Engineer: The target is a DUF1330 domain-containing protein from Zhongshania: MPFTSKEIDALISELGLHDSGNLSPTASQIRSLLAEDLGGPLQFVNFLAFHDVAQYKNSDDSTMVSGEEAYNRYGAVAIQHVTEGGGTLFALNTVEQTLIGADDEWQQIIIVQYPNVDVFINMLRSPSYHAALHHRNAGLKATKLIVTRPLLV

The starting minibinder is: MSPREKFLKTIAQMFDFVKNNGDDDGEEDEEEQLAQLKSLLYLLIPHFQQFGNNGDDEDEEMIEIAEEALDDKDADAEEAIELVEDILEELQRR

Modelled complex:
């Protein structure tokens, strides 16, 4: 069931989204996602590159961890919301190389299957997910999240 | 590092975070901790079935206990911690 413009505006405000930055969806990207009912299931394809050392804003030397470990702290919270919403961790893949095209910095690809977009949105809205975001942001040097729909089952 | 070792390292890092009750505040929300531990069991059981289960009685019993814990409304976080730890140690041993 598609979101109304009013509902999308309220959600963008609730999530604190804006039209800049590259580690979280922009307001425009969320609006495009919710403007039409995509149905389900959906596969969200995460391309991940990690800092060597996590970049926490308030960290000290005693809490220094790799970017990947920081991301996995966030992952422990995210996987709870995925599974409780009826989603699955469809793939957890390490990148071995780029075979065609320009070299990219990607180190890991994670595919999460959601039954519908509402499960993803409800995860973004949860207080525990919001509380874990700083781990994700500390871990990631770069990311791309591509929303896809499977053509084969 | 092999793909198996990488997976186990990933789960172990998630587990270390969860068993220490996340970031801090954290004397509470044992219910959320339990849900996170059950999510780790949900990932580990199929992996153990495929790569760790040799079909002997001890392996089959560990799987059965872990599957029962996923459905047990009365399970507590301490029990779930022990299960995740036991499965991880066994997978790391093999």
């Amino acid at each position: 069931m598609p979101f109304t413009s009013k509902e999308i505006d309220a959600l963008i405000s609730e999530l604190g989204l804006h039209d800049s930055g590259n580690l979280s969806p922009t307001a425009s990207q969320i609006r495009s996602l919710l403007a039409e009912d995509l149905g389900g299931p959906l596969q969200f394809v995460n391309f991940l590159a990690f800092h060597d050392v996590a970049q926490y804003k308030n960290s000290d030397d005693s809490t220094m961890v790799s970017g990947e470990e920081a991301y996995n702290r966030y992952g422990a919270v995210a996987i709870q919301h995925v599974t409780e919403g009826g989603g699955t961790l469809f793939a957890l893949n390490t990148v071995e190389q780029t075979l065609i095209g320009a070299d990219d910095e990607w180190q890991q690809i994670i595919i999460v299957q959601y039954p519908n977009v509402d499960v993803f949105i409800n995860m973004l809205r949860s207080p525990s997910y919001h509380a874990a975001l700083h781990h994700r942001n500390a871990g990631l040097k770069a990311t791309k999240l591509i929303v896809t729909r499977p053509l084969l089952v | 590092m092999s793909p198996r070792e990488k997976f186990l390292k990933t789960i172990a890092q998630m587990f270390d975070f969860v068993k220490n009750n996340g970031d801090d505040d954290g004397e509470e929300d044992e219910e959320e901790q339990l849900a996170q531990l059950k999510s780790l069991l949900y990932l580990l059981i199929p992996h153990f079935q495929q790569f760790g289960n040799n079909g002997d009685d001890e392996d089959e019993e560990m799987i059965e206990i872990a599957e029962e814990a996923l459905d047990d409304k009365d399970a507590d976080a301490e029990e779930a911690i022990e299960l995740v730890e036991d499965i991880l140690e066994e997978l790391q041993r093999r």

Analyst: Every structure and binding effect here is a computational prediction, not a measurement.

Engineer: Do the binder changes phenylalanine 7 to tyrosine, alanine 35 to asparagine and serine 39 to leucine weaken or strengthen predicted binding?

Analyst: They weaken it, so the start remains the running best. Tyr7 still rests on target Leu92, but Asn35 only grazes target Gln80. Leu39 cannot make serine's hydrogen bond to target Thr83, and binder Tyr42 and Leu43 lose their packing. Extra bulk may be holding the binder's second helix away.

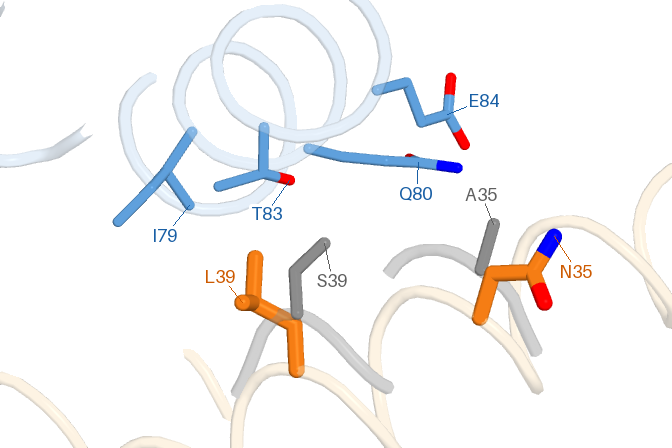
Serine 39 to leucine and alanine 35 to asparagine near target Ile79, Gln80 and Thr83, with old side chains gray, new ones orange and target residues blue. Only one of the repeated predictions is pictured each time, with dashes for its possible hydrogen bonds; the text goes by what most predictions agree on, which may be fewer bonds.

Engineer: How is the computed favourability of binding affected by glutamine 13 to lysine, phenylalanine 17 to glutamine and aspartate 23 to leucine?

Analyst: It drops sharply, and no reliable pose emerges. In the running best, Gln13 hydrogen-bonds to target Asn72, Phe17 lies against target Arg73 and His135, and Asp23 hydrogen-bonds to that histidine. All three belong to the binder's first helix, and their effects can't be separated.

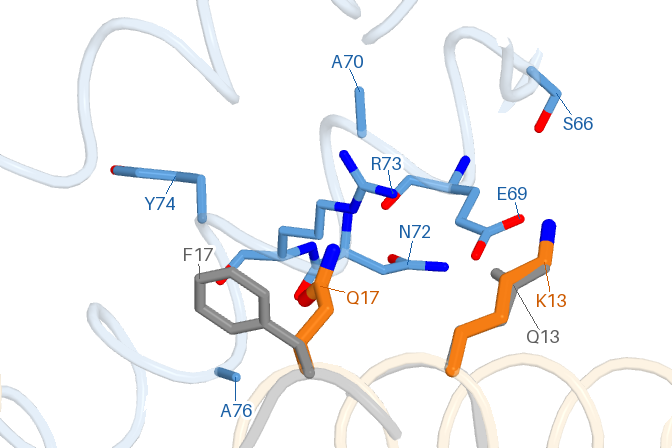
Phenylalanine 17 to glutamine and glutamine 13 to lysine, overlaid on the earlier pose near target Glu69, Asn72 and Arg73.

Engineer: With lysine 6 to asparagine, methionine 14 to alanine and alanine 35 to histidine, is the variant a stronger predicted binder?

Analyst: No, it's far weaker, with no dependable placement. Asparagine lacks the charge for Lys6's salt bridge to target Glu68, and alanine is probably too short to cover target Asn72, Gly75 and Ala76 as Met14 does.

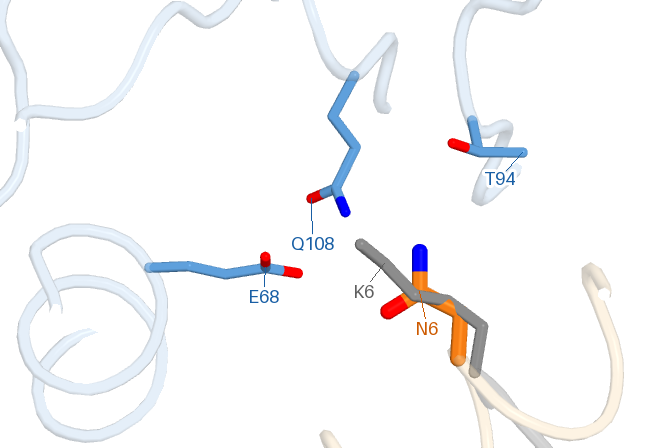
Lysine 6 to asparagine, overlaid on the earlier pose near target Glu68, Thr94 and Gln108.

Engineer: Do glutamine 13 to asparagine, aspartate 23 to serine and serine 39 to methionine weaken or strengthen modelled binding?

Analyst: They weaken it greatly. The shorter Asn13 touches target Asn72 without the hydrogen bond, and Ser23 lets go of target His135. Met39 leans on target Thr83, while binder Tyr42 and Leu43 again lose contact, echoing the round with leucine there.

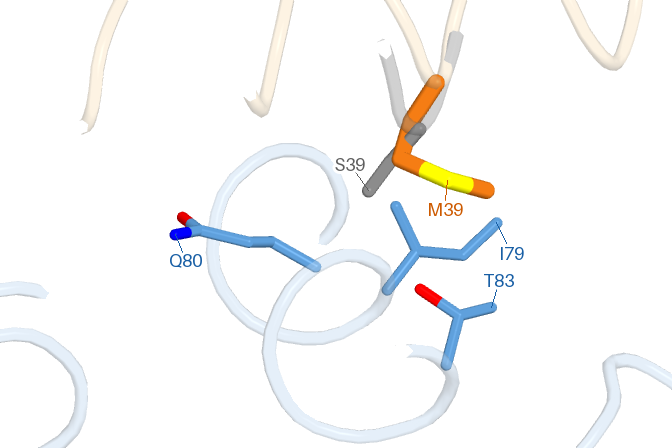
Serine 39 to methionine beside target Ile79, Gln80 and Thr83.

Engineer: What happens to predicted favourability with methionine 14 to serine, glutamate 32 to arginine and tyrosine 42 to phenylalanine?

Analyst: It goes down. Ser14 hydrogen-bonds to the backbone of target Asn72 but leaves target Gly75 uncovered, likely a poor trade for methionine's nonpolar reach. Arg32 lacks glutamate's hydrogen bond to target Ser128, while Phe42 still sits on target Thr83.

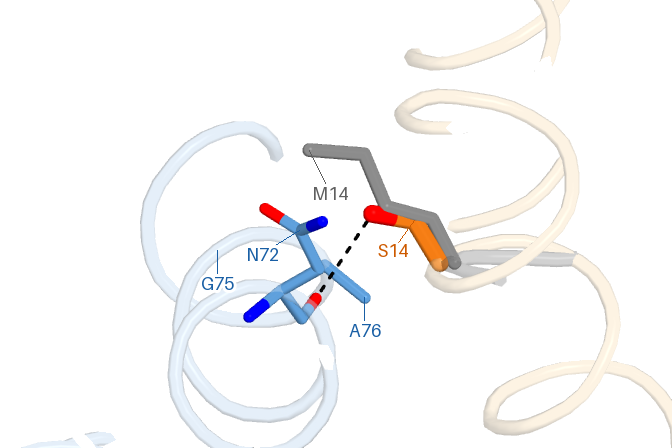
Methionine 14 to serine beside target Asn72, Gly75 and Ala76.

Engineer: Is a variant with glutamine 13 to glutamate, phenylalanine 17 to tyrosine and aspartate 23 to glycine expected to bind more strongly?

Analyst: No, about as well, and the running best stays. Glu13 keeps the hydrogen bond to target Asn72, though it puts negative charge near target Glu69. Tyr17 preserves the ring's packing and hydrogen-bonds to target His135, perhaps compensating for the bond lost with Asp23.

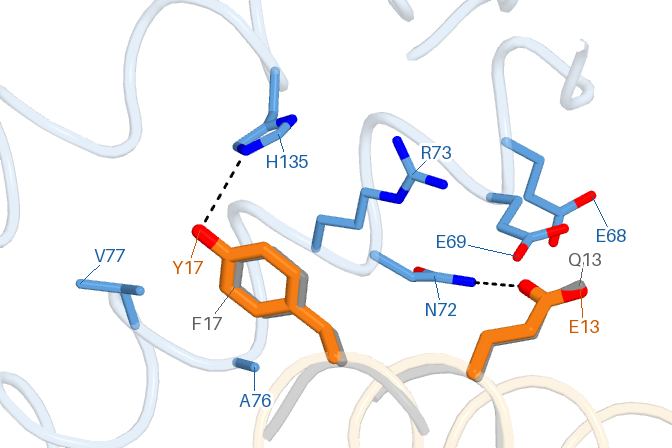
Phenylalanine 17 to tyrosine and glutamine 13 to glutamate near target Glu69, Asn72, Arg73 and His135.

Engineer: Do aspartate 23 to phenylalanine, alanine 35 to tyrosine and serine 39 to tryptophan weaken or strengthen computed binding?

Analyst: They weaken it. Tyr35 adds hydrogen bonds to target Thr83 and the Glu84 backbone, and Trp39 reaches target Leu89. But Phe23 finds no lasting partner, binder Met14 leaves target Gly75, and binder Asp16 nears the like-charged target Glu69. The big rings may shift the whole binder.

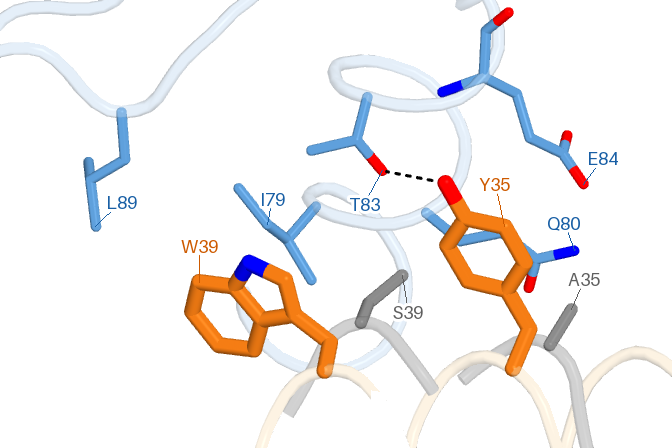
Alanine 35 to tyrosine and serine 39 to tryptophan near target Ile79, Thr83, Glu84 and Leu89.

Engineer: How does modelled favourability respond to threonine 10 to isoleucine, alanine 35 to glycine and histidine 47 to tyrosine?

Analyst: It goes up, making this the running best. Thr10 only brushes the target, whereas Ile10 settles against target Leu92, a natural hydrophobic pairing. Gly35 gives up packing on target Gln80, and position 47 has no steady contact either way. Binder Lys6 swaps its salt bridge for a hydrogen bond to target Thr94. Isoleucine is a plausible cause, but isn't tested alone.

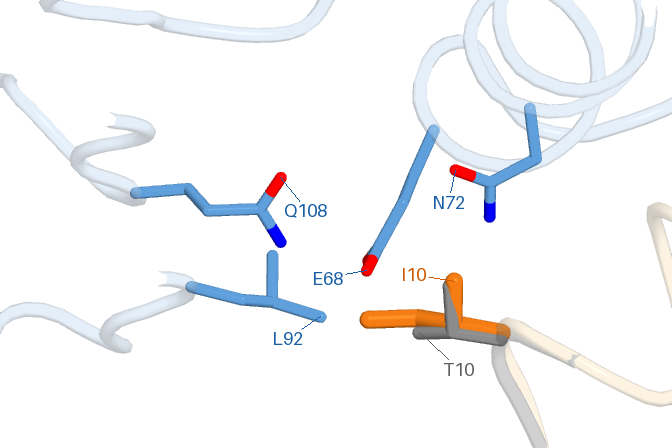
Threonine 10 to isoleucine near target Glu68, Asn72 and Leu92.

Engineer: Building on that, do aspartate 23 to histidine, glutamate 32 to aspartate and serine 39 to arginine give a stronger predicted binder?

Analyst: No, a much weaker one. Arg39 forms a salt bridge with target Glu84, yet binder Tyr42 and Leu43 lose their packing, suggesting that bulk costs more than the charge pair returns. His23 also drops aspartate's hydrogen bonds to target His134 and His135, and Asp32 hardly reaches the target.

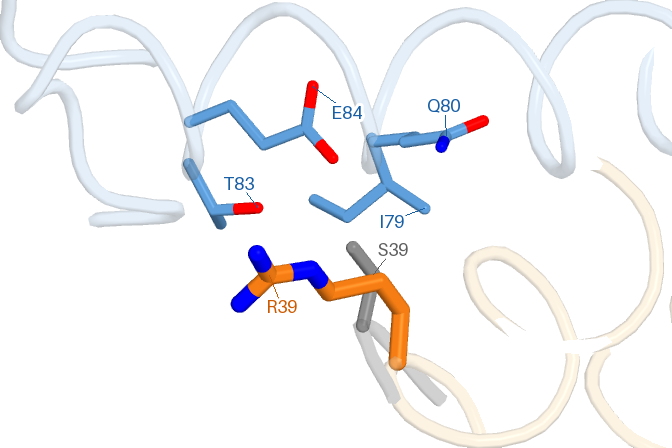
Serine 39 to arginine near target Gln80, Thr83 and Glu84.

Engineer: Do glutamine 13 to arginine, methionine 14 to leucine and phenylalanine 17 to aspartate weaken or strengthen predicted binding?

Analyst: They weaken it severely, leaving the pose uncertain. Aspartate might seem a match for target Arg73, but it removes Phe17's broad, flat face. Branched leucine may also fit target Gly75 and Ala76 less well than flexible methionine, though without a pose that is conjecture.

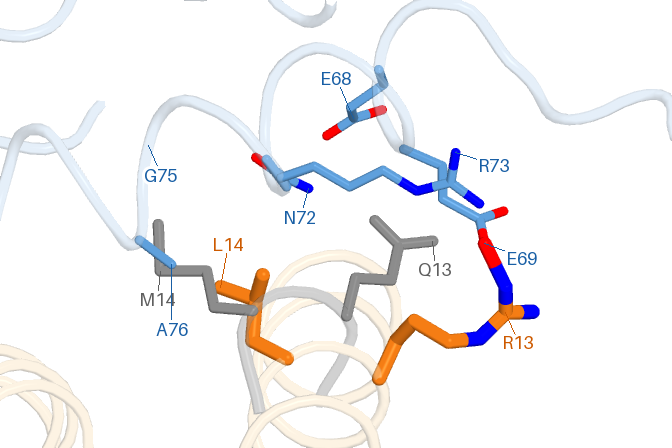
Methionine 14 to leucine and glutamine 13 to arginine, overlaid on the earlier pose near target Glu69, Asn72, Gly75 and Ala76.

Engineer: How is computed favourability affected by glutamine 13 to asparagine, glutamine 36 to leucine and leucine 43 to methionine?

Analyst: It falls. Leu36 spreads onto target Ala76 and Val77, and Met43 touches target Ile79 as well as Leu89. But hydrogen bonds disappear, including those from position 13 to target Asn72, position 36 to target Gln80 and binder Ser39 to target Thr83. The added nonpolar contact apparently doesn't compensate.

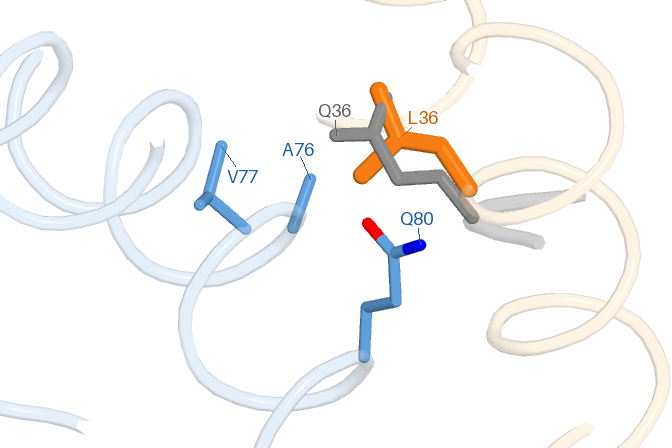
Glutamine 36 to leucine beside target Ala76, Val77 and Gln80.

Engineer: Is the variant with phenylalanine 17 to leucine, glycine 35 to alanine and leucine 43 to asparagine a stronger modelled binder?

Analyst: No, it's far weaker and can't be placed with confidence. Ala35 merely restores the starting residue, so suspicion falls on the others: Leu17 offers target Arg73 and His135 no aromatic ring, and polar Asn43 is an unlikely partner for target Leu89.

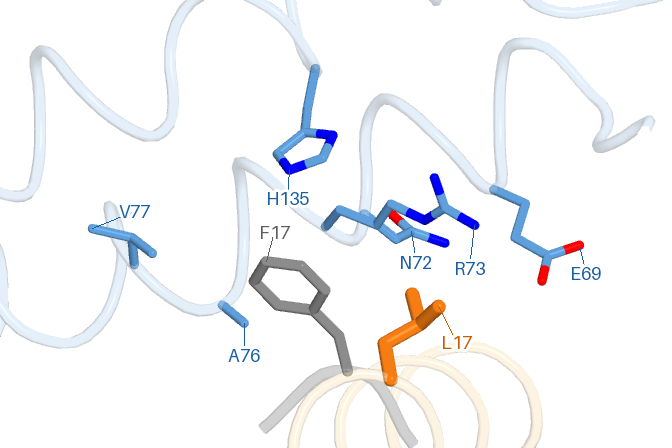
Phenylalanine 17 to leucine, overlaid on the earlier pose near target Arg73 and His135.

Engineer: Do serine 39 to glycine, tyrosine 42 to histidine and proline 46 to glutamine weaken or strengthen expected binding?

Analyst: They strengthen it, and all three carry into the new running best. Gln46 hydrogen-bonds to the backbone of target Leu89, where proline has no steady contact, and His42 keeps the packing on target Thr83. Gly39 gives up serine's hydrogen bond but may let the helix sit closer. Binder Gln36 trades its hydrogen bond to target Gln80 for packing on target Val77, and binder Lys6 leaves target Thr94. No single change can claim the gain.

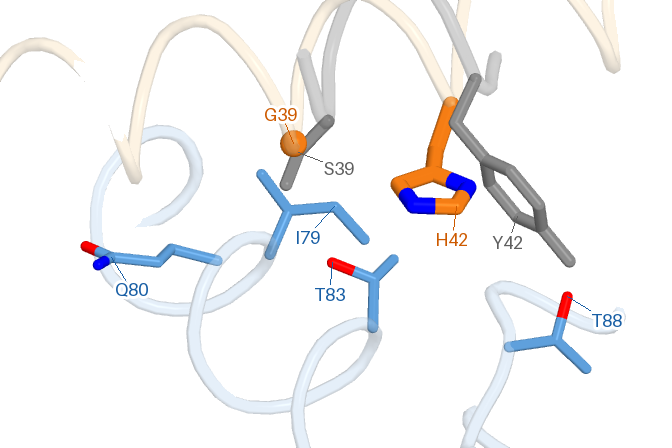
Serine 39 to glycine and tyrosine 42 to histidine near target Ile79, Thr83 and Thr88.

Engineer: From there, how does predicted favourability respond to isoleucine 10 to tyrosine, glutamate 32 to leucine and glycine 39 to methionine?

Analyst: It falls steeply. Tyr10 keeps target Leu92 and adds target Asn72, while Leu32's backbone hydrogen-bonds to target Gln80. Met39 gains packing, but binder His42 loses target Thr83 and binder Leu43 loses target Ile79. Again, a long side chain at 39 seems to displace its neighbours.

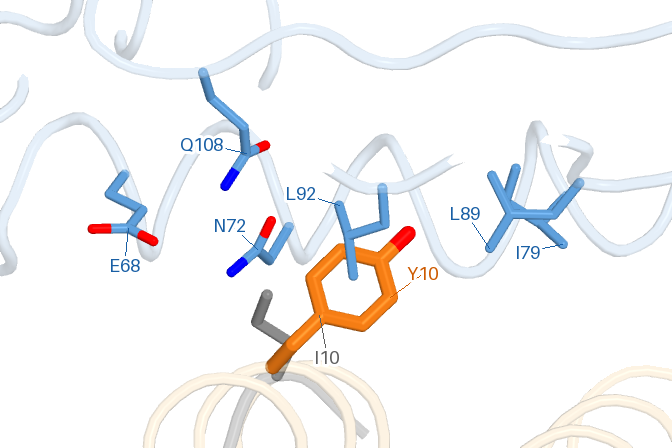
Isoleucine 10 to tyrosine near target Asn72, Leu89 and Leu92.

Engineer: Do isoleucine 10 to glutamine, glutamine 13 to arginine and glutamate 32 to valine make a stronger computed binder?

Analyst: No, a far weaker one. Gln10 abandons target Leu92 to hydrogen-bond with target Asn72. Arg13 loses its own bond to that asparagine and forms a salt bridge with target Glu69, while Val32 stays peripheral. Such exposed polar pairs compete with water and may not replace hydrophobic packing.

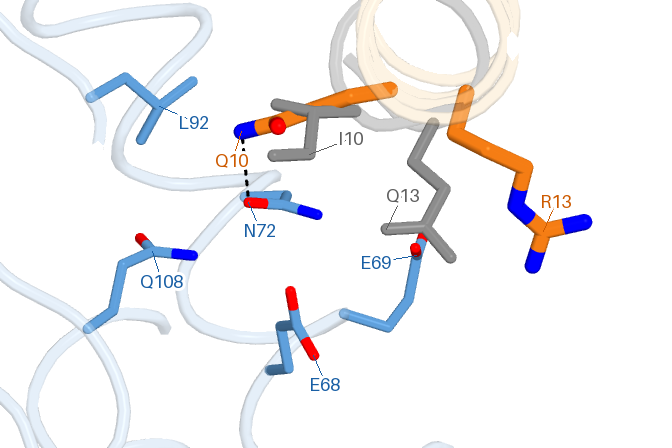
Isoleucine 10 to glutamine and glutamine 13 to arginine near target Glu69, Asn72 and Leu92.

Engineer: Do methionine 14 to glutamine, phenylalanine 17 to tyrosine and leucine 43 to tyrosine weaken or strengthen modelled binding?

Analyst: They weaken it. Gln14, like serine earlier, bonds to the backbone of target Asn72 but loses target Gly75. Tyr17 again adds a hydrogen bond to target His135, and Tyr43 keeps target Ile79 and Leu89. Position 14 is the likeliest cause, though the contacts don't settle it.

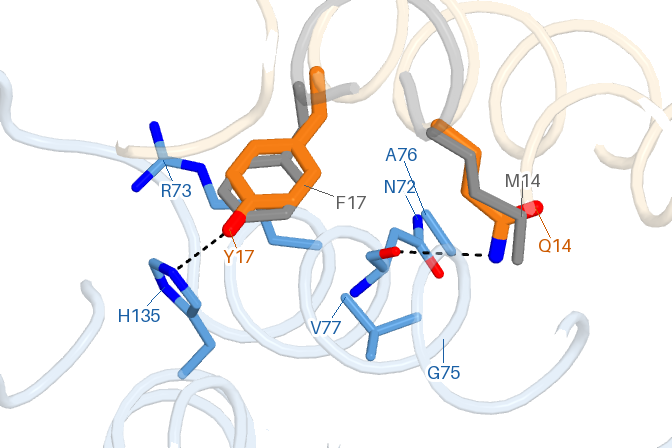
Phenylalanine 17 to tyrosine and methionine 14 to glutamine near target Asn72, Arg73, Gly75 and His135.

Engineer: How is predicted favourability affected by methionine 14 to aspartate, glycine 39 to arginine and glutamine 46 to alanine?

Analyst: It drops heavily, with no trustworthy pose. Asp14 would put charge against the small nonpolar patch at target Gly75 and Ala76, Arg39 probably crowds the target's helix, and alanine's side chain cannot hydrogen-bond to target Leu89.

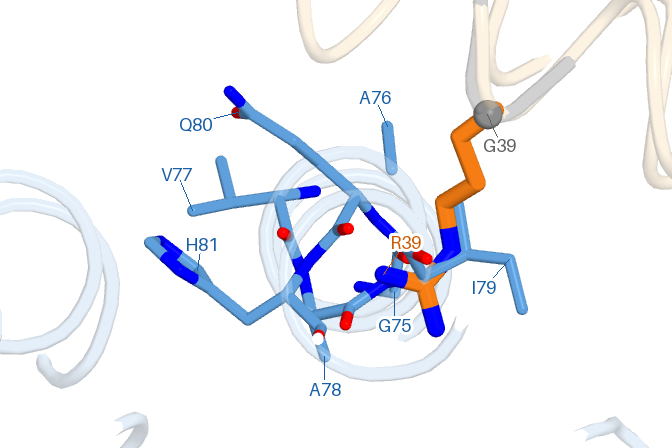
Glycine 39 to arginine, overlaid on the earlier pose near target Ala76, Ile79 and Gln80.

Engineer: Which design comes out best overall?

Analyst: The one carrying Ile10, Gly35, Gly39, His42, Gln46 and Tyr47. Its interface is confidently modelled, and it is predicted to bind better than the start: MSPREKFLKIIAQMFDFVKNNGDDDGEEDEEEQLGQLKGLLHLLIQYFQQFGNNGDDEDEEMIEIAEEALDDKDADAEEAIELVEDILEELQRR

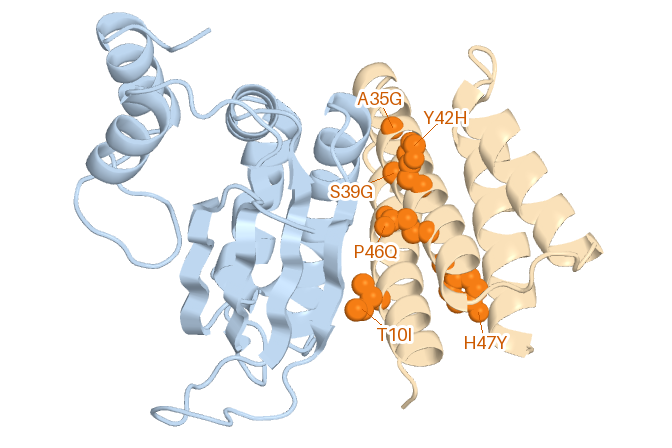
The whole final complex, target pale blue and binder pale orange, with side chains that differ from the start as orange spheres.

Engineer: What does this target want from a binder?

Analyst: On the binder's first helix, the predictions favour hydrophobic Phe7 and Ile10 against target Leu92, methionine at 14 over target Gly75 and Ala76, and an aromatic ring at 17 against target Arg73 and His135. Position 13 suits glutamine's reach for hydrogen-bonding to target Asn72, and Lys6 pairs with target Glu68.

On the second helix, they favour Gln36 against target Val77 and Gln80, a ring at 42 on target Thr83, leucine at 43 against target Ile79 and Leu89, and Gln46 bonding to the latter's backbone. Positions 35 and 39 do best small.

Because the changes come in groups, these preferences are inferences. The predictions argue against bulk at 39, polar residues at 14, losing the ring at 17, and gaining salt bridges at the expense of existing packing.